Reshaping a minibinder against a Burkholderia substrate-binding protein

The target is a transporter substrate-binding domain-containing protein from Burkholderia gladioli, possibly just one domain of it: DVALTSVVVTPERAKTLDFTMPVADATQYYVVRNGETRIKSVADLAGKVVQYASFPEAYQDLSNGRLDYVINGVVNLTSLVHEHPDRFRMGTAVGAPTYAAWAVAKGNTTLLRYLNSLLARTRADGSLYALQRKWLGTTFESMPLSALSGN

The starting binder has 64 residues: MPELRAAVNIDDFDVPLPDPDRAVFMDIFLDDDGRLVLAVYLDEDERDSAGTRYYLDGGDPVSR

Predicted complex (target, then binder):
């Protein structure tokens, strides 16, 4: 049917999916322990990736010293640092601004137009921010409008 | 000297994941231009060979 889970928009995914206008900031950042002194910028991030079944497990190991940093989306890291400001601090963006959108099957222009109309109305009346808080735990009201102009 | 250890959410990158029954191995390194690269390998013994590489700073695949 339709996938209502937001998806990071990439050129590879655009080959098989159509995307709505952006619904969320998906920019990747890094996070470290508050006491970390070796990592001062993205230039310091060379290392080995340890794989986890879930990010809560990775954050536990970040807290315990078994990991040195985590790269994740701004939504997840903002929530983490907000809940544990004594343990973690966010670094900078790792890459360029990136956005998530709803995905539909390629060529389903009727559904795409409907969803874009819905998003446009809910952004204009503020209910998109309420939905973002309910489903994502934060809002993106501070995002630049030019970054959202891609429809 | 100690290698940093990281976790990375790769769901948001344009990384073609291999067979779900096969483990992948990943490193983060700086290339000769100082750009941050995610390298993904299908075989731990082949980390020296060209794995699939992605620039984290721009989201582009490595162009070489």
């Amino acid at each position: 049917d339709v996938a209502l889970t937001s998806v990071v928009v990439t050129p590879e995914r655009a080959k098989t999916l159509d995307f709505t206008m952006p619904v969320a900031d998906a920019t990747q950042y890094y996070v470290v322990r508050n006491g970390e002194t070796r990592i001062k910028s993205v230039a310091d991030l060379a290392g080995k990736v340890v794989q986890y079944a879930s990010f809560p497990e990775a954050y536990q190991d970040l807290s315990n010293g078994r990991l040195d940093y985590v790269i994740n989306g701004v939504v997840n890291l903002t929530s983490l640092v907000h809940e544990h400001p004594d343990r973690f601090r966010m670094g900078t963006a790792v890459g360029a601004p990136t956005y998530a959108a709803w995905a539909v099957a390629k060529g389903n222009t009727t559904l795409l137009r409907y969803l874009n109309s819905l998003l446009a109305r809910t952004r204009a009346d503020g209910s998109l921010y309420a939905l973002q808080r309910k489903w994502l735990g934060t809002t993106f009201e501070s995002m630049p409008l030019s970054a959202l102009s891609g429809n | 000297m100690p290698e940093l250890r990281a976790a990375v959410n790769i769901d948001d990158f344009d990384v073609p994941l291999p067979d779900p029954d096969r483990a992948v191995f990943m490193d983060i390194f700086l290339d000769d231009d100082g750009r941050l690269v995610l390298a993904v390998y299908l075989d731990e013994d082949e980390r020296d060979s060209a794995g699939t590489r992605y620039y984290l700073d721009g989201g582009d695949p490595v162009s070489r």

The site centres on two target strands, Gly47 to Val50 and Tyr69 to Asn72. Binder residues 4 to 9 run along them, making backbone hydrogen bonds, while binder Met26 and Ile28 pair with target Val49 and Gly47. Every structure and binding effect described here is computed, not measured. Each round is compared with the reference, the best design so far.

Does Glu3→Leu + Leu4→Phe improve affinity? No, predicted affinity is steady. Leu3 lies against target Gly47 and Lys48, as the glutamate did. Phe4 keeps the leucine's contacts and also reaches target Arg38, Asp44 and Ala46, but the wider footprint brings no evident benefit. The starting design remains the reference.

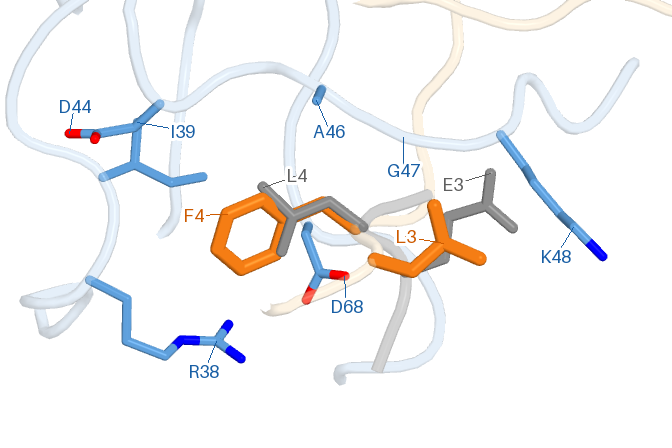
Glu3→Leu + Leu4→Phe near target Arg38, Ile39, Lys48 and Asp68, with old side chains gray, new ones orange and target residues blue. In every panel, a dashed line is a polar contact in that particular model; the discussion ignores those that don't recur across predictions.

True or false: with Glu3→Asp, the binder binds less well? False; it is predicted to bind about as well. The shorter acid leaves target Gly47 and only grazes Lys48 and Asp68, suggesting that the glutamate's packing contributes little.

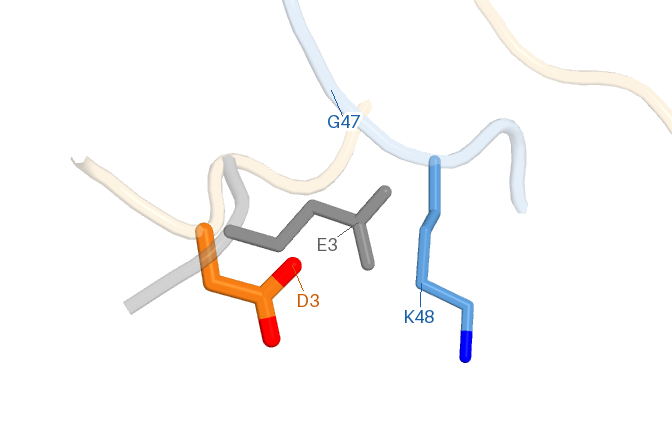
Glu3→Asp beside target Gly47 and Lys48.

If the reference acquires Gly59→Phe, which way does binding move? Upward, in the model, and the replacement is kept. The glycine had no stable contact, and the ring only brushes target Gln28. Elsewhere, binder Asn9, Phe13 and Leu36 gain contacts with target Gln28, Val8 and Val94 respectively, while binder Asp11, Asp12 and Asp14 each lose one. The benefit may come from this rearrangement more than from the ring's own contact.

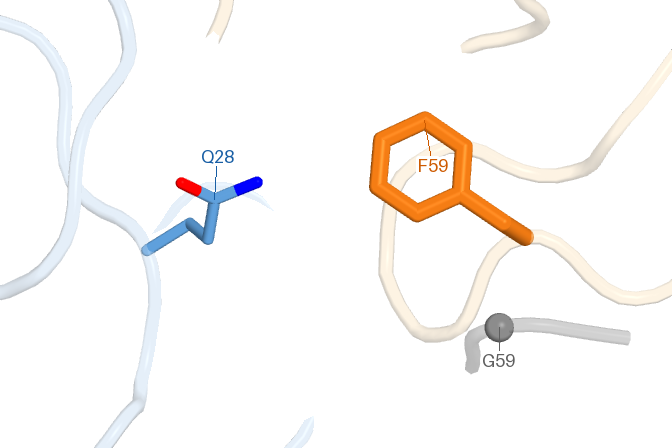
Gly59→Phe near target Gln28, with the old binder laid onto the new pose.

Is Met1→Ser a good idea or a bad one? A good one: predicted affinity rises, and Ser1 joins the reference. Neither residue holds on to the target, and binder Glu44 even loses a salt bridge to target Lys48. The contacts do not explain the gain.

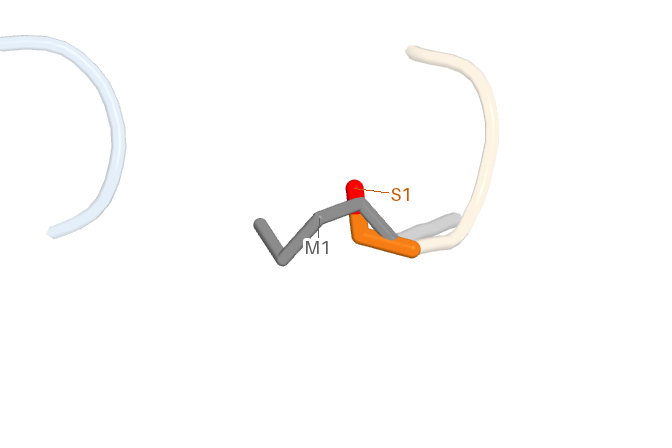
Met1→Ser, with no target residue close enough to draw.

Would Phe29→Glu + Leu56→Ile strengthen binding? Yes, computed affinity improves, and both are carried forward. Phe29 only skimmed target Ala46, and Glu29 makes no lasting contact. Position 56 trades target Ile71 for Val94, another hydrophobic partner suited to isoleucine, while binder Ile28 loses target Tyr69. Neither replacement is tested alone, so the credit cannot be divided.

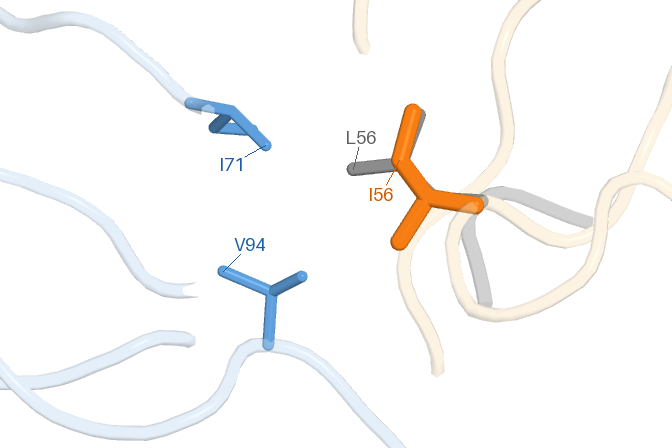
Leu56→Ile with target Ile71 and Val94.

True or false: Ile10→Thr leaves the binder weaker than the reference? True, it is predicted to bind less well, and Ile10 stays. Neither side chain has a steady target contact, and binder Asp12 actually gains one with target Val8. Perhaps the more hydrophobic isoleucine supports the binder's own loop, but the contacts offer no explanation.

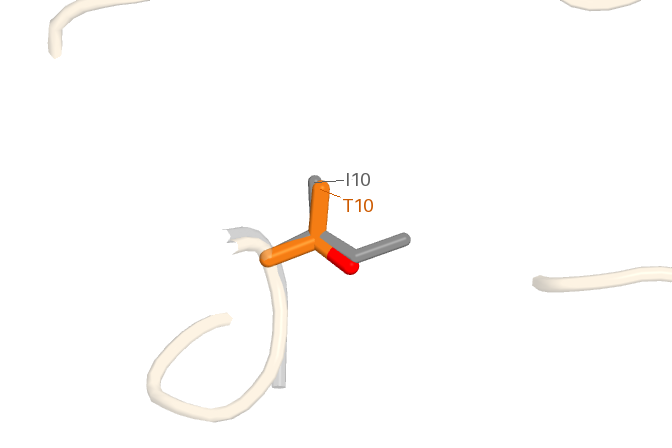
Ile10→Thr, with no target residue near enough to show.

Suppose the reference takes on Ile28→Val: where does binding go? Probably nowhere; the prediction stays flat. Valine, one carbon smaller, keeps the backbone hydrogen bond to target Gly47 but no longer packs against target Val49. Binder Val8 loses that partner too. Strand pairing may matter more here than side-chain reach.

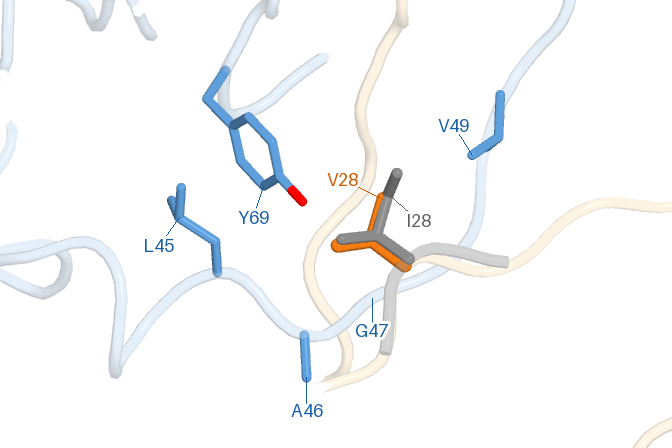
Ile28→Val among target Leu45, Gly47, Val49 and Tyr69.

How about Ala6→Arg + Phe13→Trp, good idea or bad? Bad: predicted binding drops sharply, and the pair is discarded. The model can no longer place the binder with confidence. Ala6 had hydrogen-bonded through its backbone to target Lys48 and Val50 and rested on Tyr69, while Phe13 lay against target Val8, Thr10 and Gln28. A long, charged arginine could plausibly disrupt the paired strands, but the bulkier tryptophan may be responsible as well or instead.

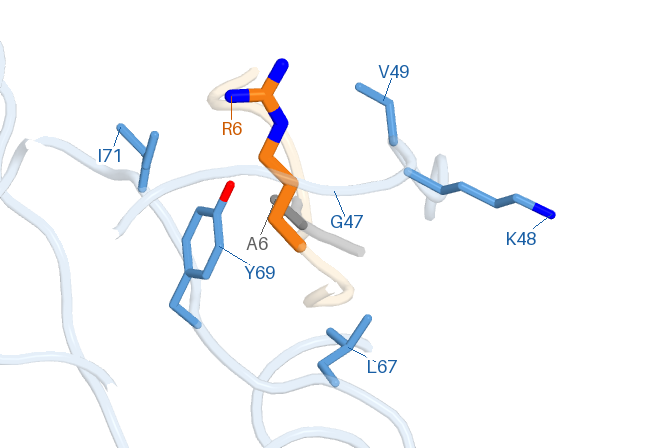
Ala6→Arg among target Lys48, Val49, Tyr69 and Ile71.

Can Glu3→Asp + Ile28→Val raise affinity? No, modelled affinity holds level. Asp3 gives up target Gly47 and Lys48 for a faint touch on Asp68, and binder positions 8 and 28 again lose target Val49. Binder Ile56 shifts from target Val94 to Ile71, and binder Arg47 comes near the like-charged target Lys48, all without evident net cost.

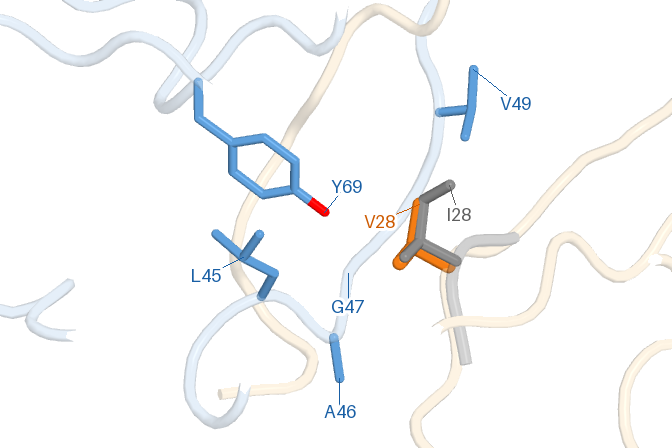
Ile28→Val next to target Gly47, Val49 and Tyr69.

True or false: Ile28→Val + Ser63→Glu weakens binding? False; the pair is expected to bind about as well. Position 63 has no steady contact as serine or glutamate. Val28 retains its backbone bond to target Gly47, though packing on target Val49 thins again and binder Ile56 loses target Val94.

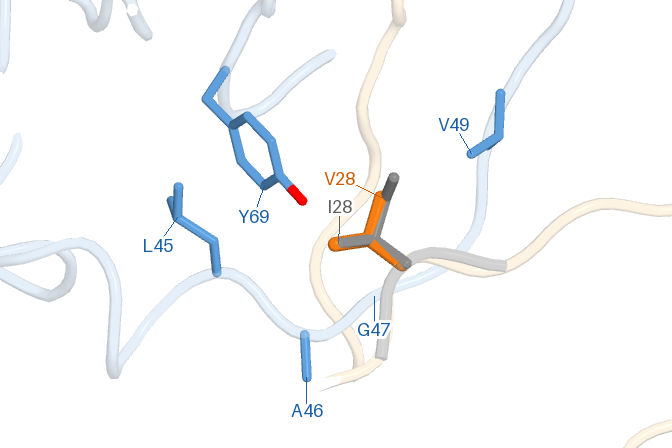
Ile28→Val with target Ala46, Gly47 and Val49.

Given Asp12→Pro + Ile28→Val, which direction would binding take? Most likely neither; the computed result is flat. Val28 once more keeps target Gly47 and drops Val49. Pro12 preserves the aspartate's backbone hydrogen bond to target Arg13, which makes sense if the bond uses the carbonyl oxygen, since proline has no amide hydrogen.

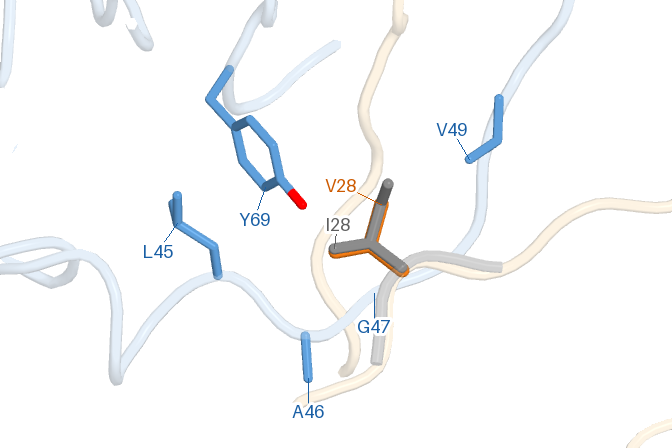
Ile28→Val close to target Leu45, Gly47 and Val49.

And Asp12→Pro alone, good idea or bad? Neither, really: predicted binding holds steady. The backbone bond to target Arg13 survives, so the acidic side chain seems dispensable. Binder Ala7 picks up target Phe55, while binder Asn9 loses its backbone bond to target Gln28.

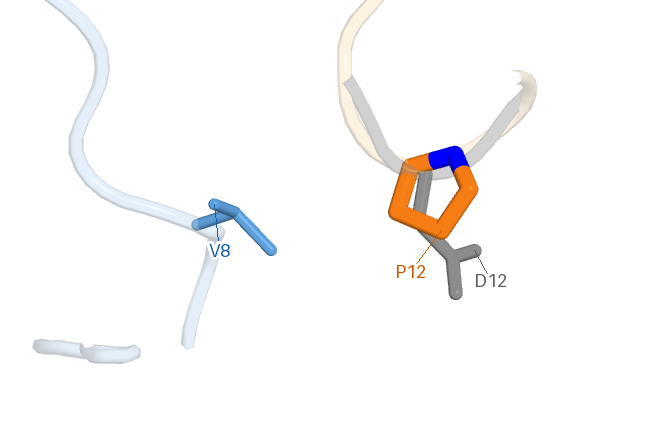
Asp12→Pro near target Val8.

Does Glu3→Asp improve affinity on the current reference? No, predicted affinity is about the same. The aspartate withdraws from target Gly47 and Lys48 and just grazes Asp68, much as it did on the starting design.

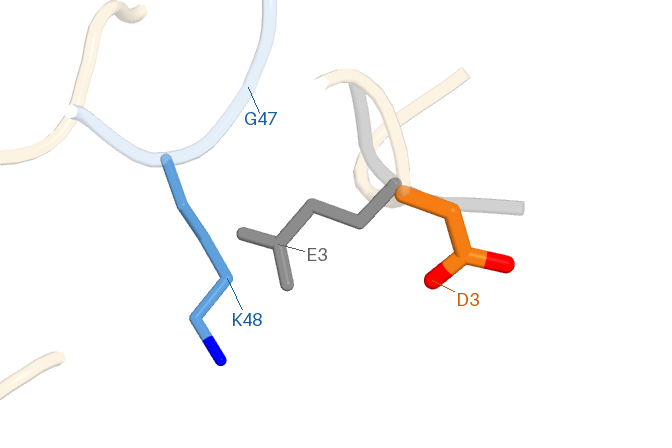
Glu3→Asp alongside target Gly47 and Lys48.

True or false: Asp12→Pro + Leu30→Val costs the binder affinity? False; in the model it binds about as well. Val30 keeps the leucine's contact with target Ala43 and adds Ala46, both small nonpolar partners. Pro12 still bonds to target Arg13, and binder Asn9 again lets go of target Gln28.

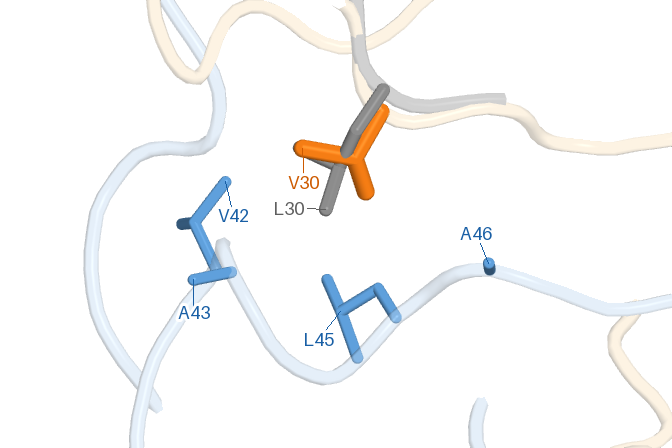
Leu30→Val facing target Val42, Ala43, Leu45 and Ala46.

If the reference picks up Glu3→Asp + Val24→Ile, how does binding shift? Hardly at all, by prediction. Asp3 again swaps its packing for a light touch on target Asp68. Ile24 keeps the backbone bond to target Gln51 and now packs against it too, with no clear reward for the pair.

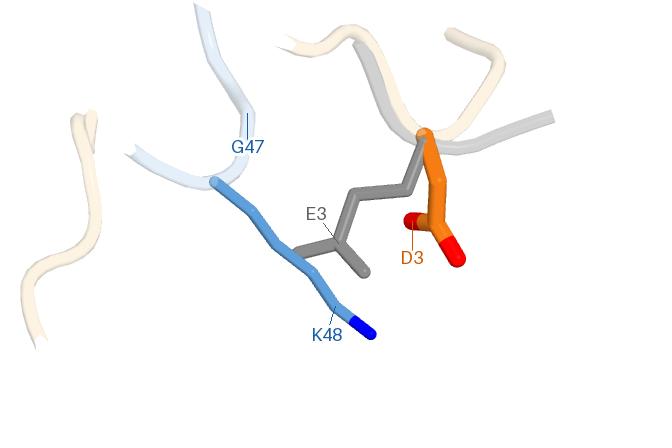
Glu3→Asp near target Gly47 and Lys48.

Is Leu4→Lys + Ile28→Leu good or bad for binding? Neither; computed binding holds. Lys4 loses target Tyr69 but keeps Ile39, Asp68 and the backbone bond to Lys48, and adds packing and a hydrogen bond with target Asp44. Its long hydrocarbon stem can plausibly stand in for leucine. Leu28 keeps target Gly47 and Val49 and adds Tyr69. Meanwhile binder Arg5 nears the like-charged target Lys48, and binder Leu36 loses target Val42.

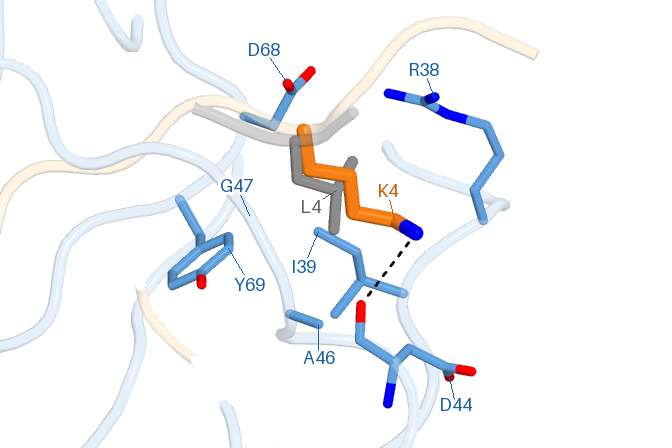
Leu4→Lys among target Ile39, Asp44, Asp68 and Tyr69.

The best design overall carries Met1→Ser + Phe29→Glu + Leu56→Ile + Gly59→Phe. It is predicted to bind far better than the start, with a confidently modelled interface: SPELRAAVNIDDFDVPLPDPDRAVFMDIELDDDGRLVLAVYLDEDERDSAGTRYYIDGFDPVSR

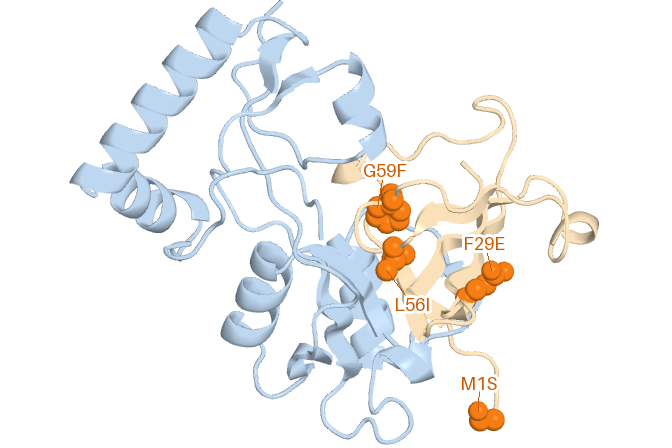
The final complex, with the target pale blue, the binder pale orange and side chains that differ from the start as orange spheres.

The predictions favor a binder that pairs backbone to backbone with this target. Binder Leu4 to Asn9 carry the central hydrogen bonds, to target Lys48, Val50, Asp68, Tyr69 and Ile71, with small nonpolar side chains at 6 to 8 and a polar Asn9 bonding to target Asn72. Binder Met26 and Ile28 add pairing and hydrophobic cover at target Val49 and Gly47, and Phe13 rests on target Val8, Thr10 and Gln28. Several of these residues are never varied, so their roles are inferred from structure alone.

Position 28 accepts isoleucine, valine or leucine, and positions 3, 4, 12, 24 and 30 tolerate the replacements tried, with no predicted gain. The models prefer Ser1, Phe59 and the pairing of Glu29 with Ile56, although of these only Ile56 packs firmly on the target, at Val94. They argue against threonine at 10 and, most strongly, against combining arginine at 6 with tryptophan at 13.